# Mutating a nanobody against a Burkholderiales DUF4440 protein

Target, a DUF4440 domain-containing protein from Burkholderiales: MPRPLNEQQAIHALYSRMHRAMVASDTRTLASMLTDDFCLVHMTGYDQPRSEWLAHIESGQMRYHNSVEEDVVVKVDGNKATLRGRNRVNADIWGARGIWPLQLDIDLTLHDGQWLMSGARASTY

Starting nanobody: QVKLEESGGGSVQAGGSLRLSCAASGHLPGTIAIGWFRQVPGKEREGVARIFFNGVFIWYADSVRDRFTISQDNAKNTVYLQMNSLKLEDTAIYYCTLLRFDRSSPSGLEYVWGQGTQVTVSS

The starting nanobody sat mainly across two stretches of the target, His42 to Pro49 and Ile93 to Trp100, which presented the aromatic rings of Tyr46, Trp94 and Trp100. Its CDR3 loop also reached the target's helical His56. Residues are numbered sequentially along each chain, without an antibody scheme, and all mutations were in the binder. Every structure and binding outcome here was computed rather than measured.

## 1. I32R and L109V

Binder Ile32 (CDR1) and Leu109 (CDR3) both rested against target Trp94. Mutating them was predicted to impair binding. No reliable pose emerged, but adding a charge and shortening a side chain may have spoiled the nonpolar cover around Trp94.

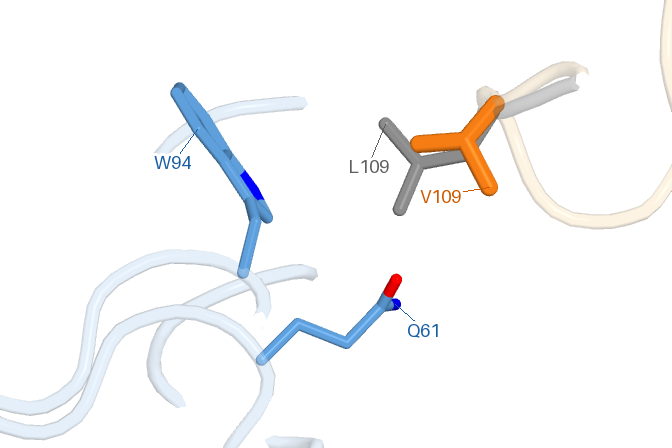
L109V overlaid on the parent's pose near target Gln61 and Trp94, with the old side chain gray, the new one orange and target residues blue. Dashes in these pictures mark polar contacts in a single prediction; the text goes by what most predictions agree on, which may be fewer bonds.

## 2. G30F and F101W

Binder Gly30 (CDR1) grazed target Thr44 and Tyr46, while Phe101 (CDR3) met His42, Tyr46 and Trp94. The pair improved predicted binding and became the parent sequence. Phe30 lay against target Gly45 and Tyr46. Trp101 kept the old partners, reached Gln48 and His56, and hydrogen-bonded to Thr44. Either the added packing or the new bond could have helped.

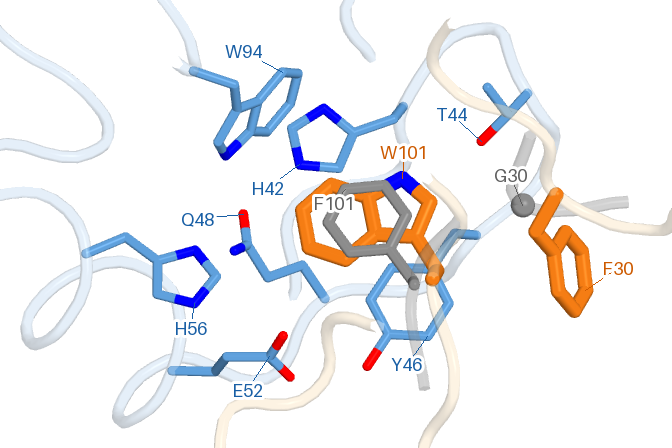
F101W and G30F with target residues including Thr44, Tyr46 and Trp94.

## 3. V56R and F57Y

In CDR2, Val56 touched target Thr124, and Phe57 touched Gly98 and Trp100. Predicted binding was essentially unchanged, so the parent stayed. Arg56 and Tyr57 hydrogen-bonded to the target backbone at Thr124 and Ile99, respectively, perhaps only repaying the cost of removing water from polar groups.

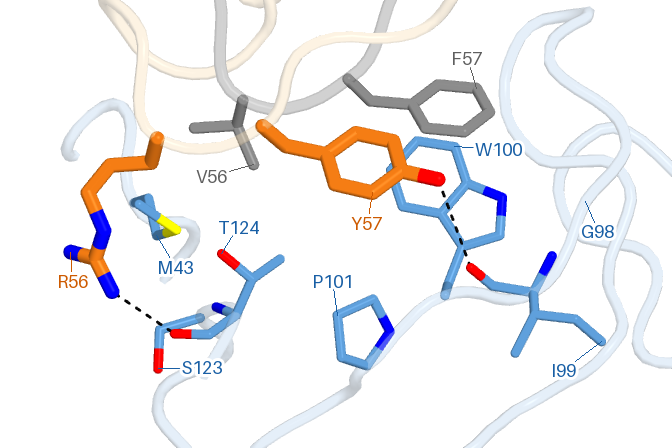
F57Y and V56R with target residues including Ile99, Trp100 and Thr124.

## 4. F30Y and F57D

Binder Phe30 covered target Gly45 and Tyr46, and Phe57 covered Gly98 and Trp100. These mutations were predicted to impair binding severely. The variant could not be placed reliably. Aspartate's charge in a nonpolar contact was a plausible cause, though Tyr30 may have contributed.

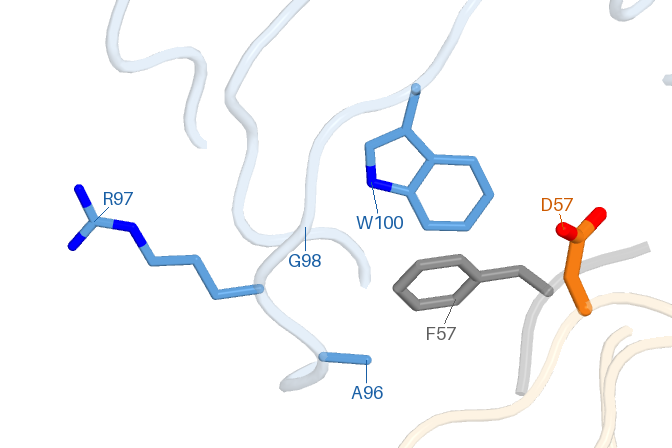
F57D overlaid on the parent's pose near target Ala96, Gly98 and Trp100.

## 5. L99I

Leu99 in CDR3 leaned on target Trp94. Switching to its isomer impaired predicted binding. Ile99 only brushed the ring, suggesting that side-chain shape mattered as well as hydrophobicity. A new hydrogen bond from binder Arg50 to the target's Gly95 backbone did not compensate.

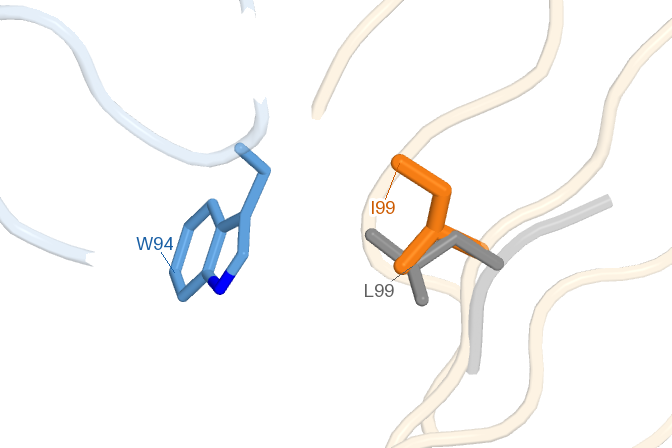
L99I beside target Trp94.

## 6. F30R and F57W

Binder Phe30 lay on target Gly45 and Tyr46, and Phe57 on Gly98 and Trp100. The variant was predicted to impair binding. Arg30 kept only Tyr46, Trp57 traded Gly98 for Ala96, and binder Phe52 lost Trp100. Poorer packing in either loop could have been responsible.

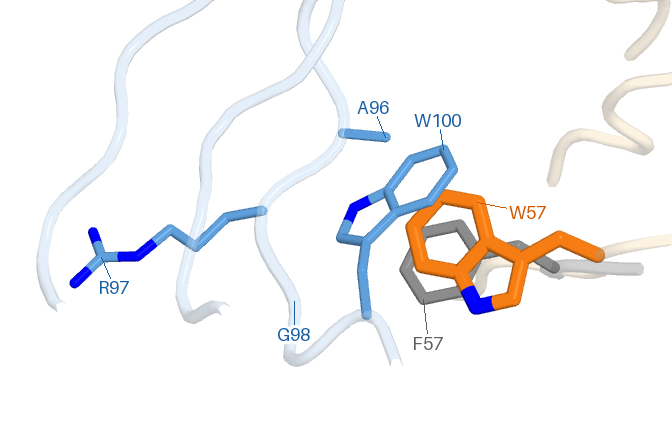
F57W with target Ala96, Arg97, Gly98 and Trp100.

## 7. R103L and Y111N

In CDR3, Arg103 packed against target Tyr46 and Pro49 and hydrogen-bonded to Tyr46 and the Asp47 backbone. Binder Tyr111 skimmed Trp94. Predicted binding was greatly impaired, and the pose was uncertain. Leucine's inability to make those bonds was a likely, though not isolated, cause.

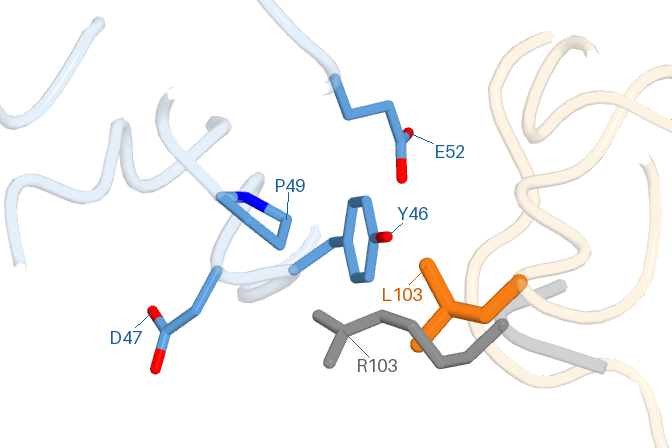
R103L with target Tyr46, Asp47, Pro49 and Glu52.

## 8. R103W

Binder Arg103, the partner of target Tyr46, Asp47 and Pro49, was mutated alone. Tryptophan was predicted to impair binding sharply and gave no dependable pose. Bulk apparently could not replace arginine's flexible reach and hydrogen-bond donors.

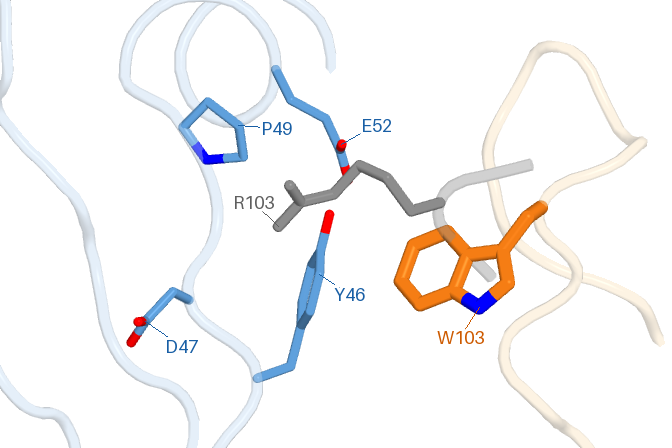
R103W with target Tyr46, Asp47, Pro49 and Glu52.

## 9. G108L and Y111I

CDR3 residues Gly108 and Tyr111 made glancing contact with target Glu52 and Trp94, respectively. Replacing both strongly impaired predicted binding and left the pose unresolved. Such light contacts did not explain the loss; the loop's shape may have depended on either residue.

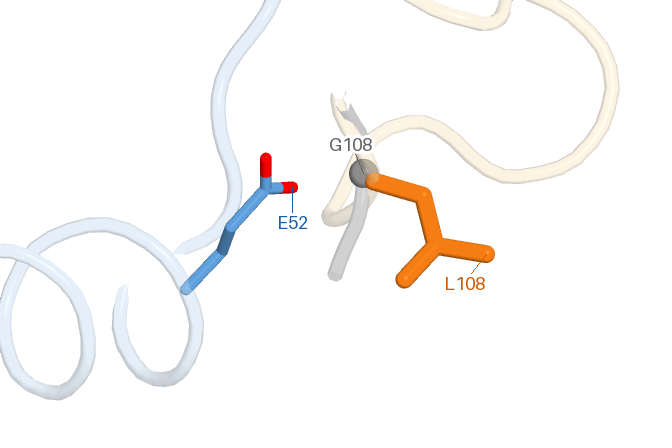
G108L overlaid on the parent's pose near target Glu52.

## 10. F57L and W101H

Binder Phe57 touched target Gly98 and Trp100, while Trp101 spanned His42, Tyr46, Gln48, His56 and Trp94 and hydrogen-bonded to Thr44. This variant was predicted to improve binding greatly and became the parent sequence. Leu57 met target Ala96 and Trp100. His101 kept the hydrogen bond and packed against just Thr44, Tyr46 and Trp94. A compact polar ring may have fitted more easily, although this variant alone could not separate the two mutations.

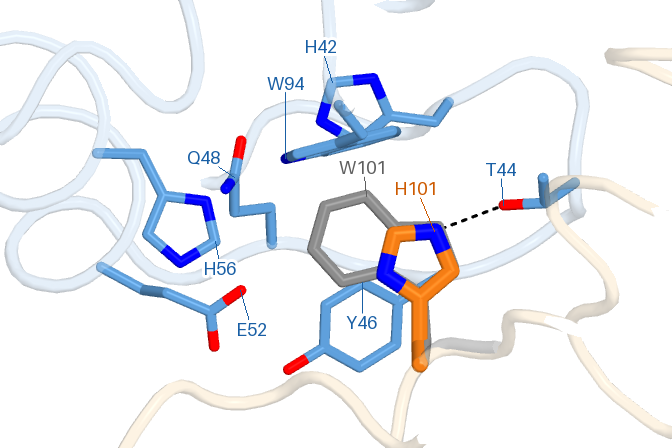
W101H with target residues including His42, Thr44, Tyr46 and Trp94.

## 11. F53L and G108E

Binder Phe53 (CDR2) sat against target Met43, Thr44 and Trp94, and Gly108 scarcely reached Glu52. A severe impairment of binding was predicted, with no trustworthy pose. Possible causes included the lost ring, reduced loop flexibility and repulsion between binder Glu108 and target Glu52.

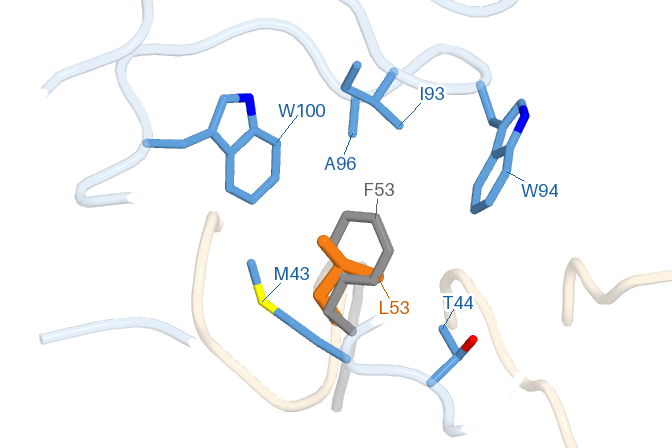
F53L with target residues including Met43, Thr44, Trp94 and Trp100.

## 12. L57V

Binder Leu57 contacted target Ala96 and Trp100. Valine left predicted binding about the same and was not kept. It retained only Trp100, suggesting that leucine's Ala96 contact added little.

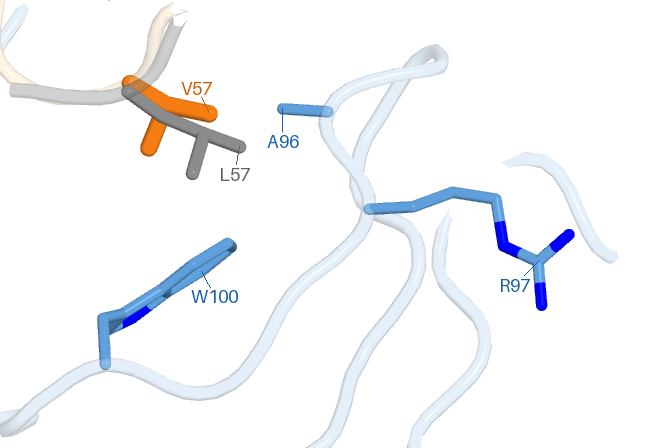
L57V with target Ala96, Arg97 and Trp100.

## 13. F52M and G108T

Binder Phe52 (CDR2) lay over target Gly95 and Ala96, while Gly108 grazed Glu52. Together the mutations were predicted to impair binding heavily. Met52 kept only Ala96, Thr108 made no stable contact, and binder Ser107 lost its backbone hydrogen bond to target His56. Threonine may have distorted CDR3, or methionine may have covered the target loop less well.

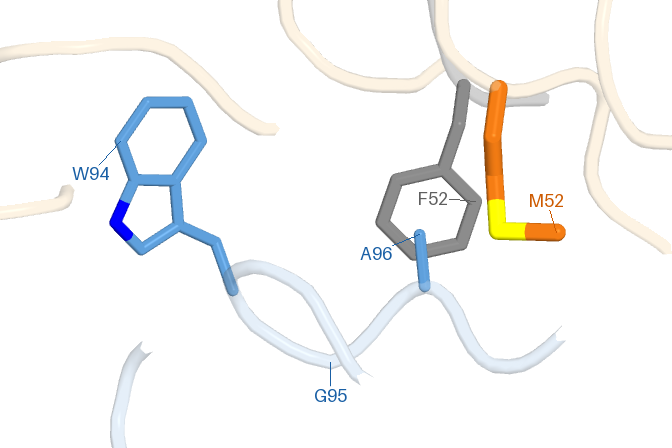
F52M with target Trp94, Gly95 and Ala96.

## 14. H101F

Binder His101 hydrogen-bonded to target Thr44 and also touched Tyr46 and Trp94. Restoring phenylalanine impaired predicted binding. Phe101 touched all three plus His42 but could not form the bond, which suggested that the polar interaction outweighed extra packing.

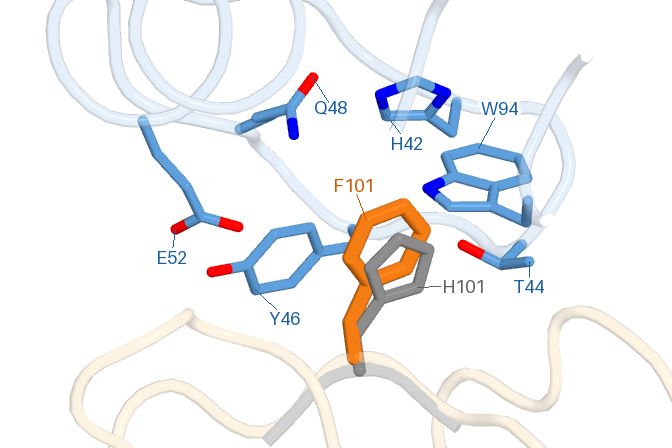
H101F with target residues including His42, Thr44, Tyr46 and Trp94.

## 15. F30D and L109F

Binder Phe30 rested on target Gly45 and Tyr46, and Leu109 on His56 and Trp94. Binding was predicted to be far weaker, and no reliable pose was found. Aspartate may have forfeited the aromatic packing, or Phe109 may have crowded Trp94.

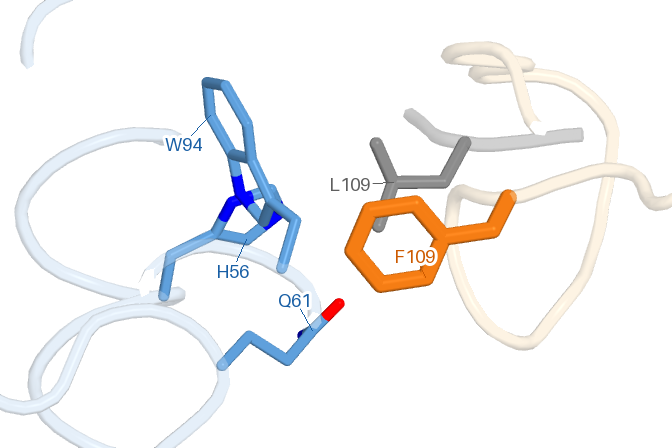
L109F with target His56, Gln61 and Trp94.

## 16. L57F

Binder Leu57 met target Ala96 and Trp100. The return to phenylalanine was predicted to improve binding and gave the new parent sequence. Phe57 added target Gly98, probably because its flat ring covered more of that strand. The result also pointed to W101H as the source of the gain in variant 10.

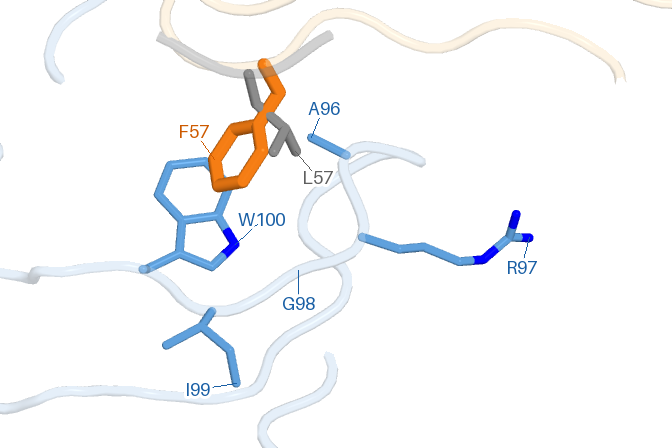
L57F with target Ala96 through Trp100.

## 17. F53I

Binder Phe53 bridged target Thr44, Trp94, Ala96 and Trp100. With isoleucine, predicted binding was impaired. Ile53 touched only Met43, apparently too short to span both stretches of the site.

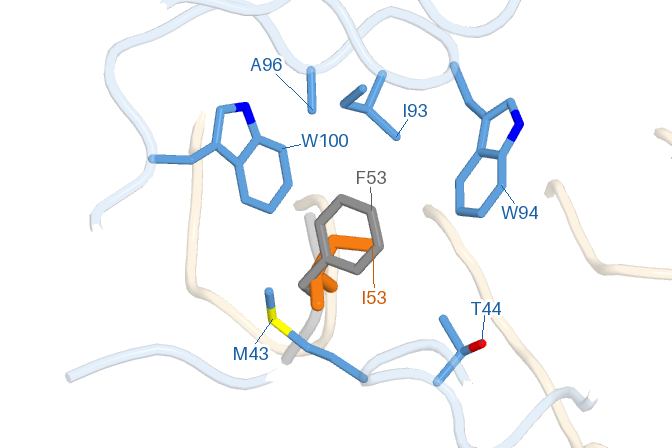
F53I with target residues including Met43, Thr44, Trp94 and Trp100.

## 18. A33V

Ala33 in CDR1 had no lasting contact with the target. Valine was predicted to impair binding greatly. It made no stable contact either, but binder Arg103 lost target Tyr46, and Phe57 lost Gly98. Extra bulk within the nanobody may have displaced the binding loops.

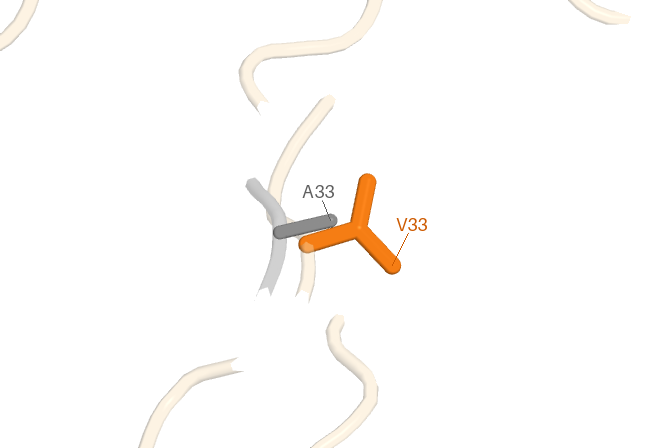
A33V, with no target residue close enough to draw.

## The best design and what the target favored

Variant 16 was the best design, with far better predicted binding than the start and a confidently modelled interface. Its net mutations were G30F and F101H.

Final sequence: QVKLEESGGGSVQAGGSLRLSCAASGHLPFTIAIGWFRQVPGKEREGVARIFFNGVFIWYADSVRDRFTISQDNAKNTVYLQMNSLKLEDTAIYYCTLLRHDRSSPSGLEYVWGQGTQVTVSS

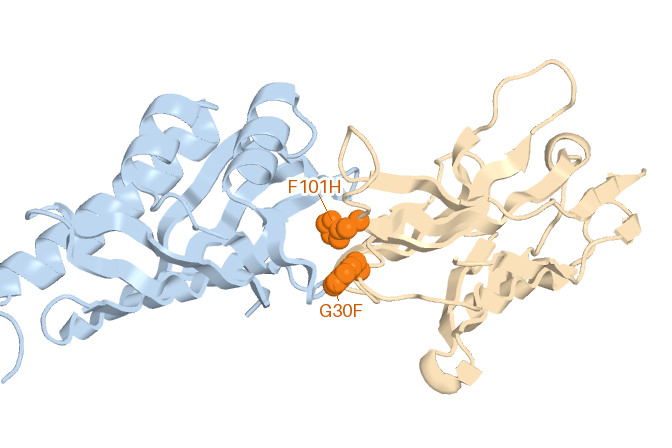
The final complex, with the target pale blue, the binder pale orange and the G30F and F101H side chains as orange spheres.

The predictions favored aromatic packing combined with a few well-placed hydrogen bonds. At binder position 101, histidine, a compact ring that bonded to target Thr44, outperformed phenylalanine and tryptophan. Position 103 favored arginine, which engaged target Tyr46 and the Asp47 backbone. Phenylalanine suited binder position 53, bridging the site, and position 57, against target Trp100. Binder Phe30 and Phe52 added further packing, though neither was tested alone, while Ile32 and Leu109 gave target Trp94 a nonpolar cover.

The predictions disfavored replacing Leu99 with isoleucine, enlarging Ala33, or exchanging the CDR2 rings for aliphatic side chains. Charges at binder positions 30, 32 and 57 and replacements of Gly108 or Tyr111 also fared poorly, although always alongside a second mutation.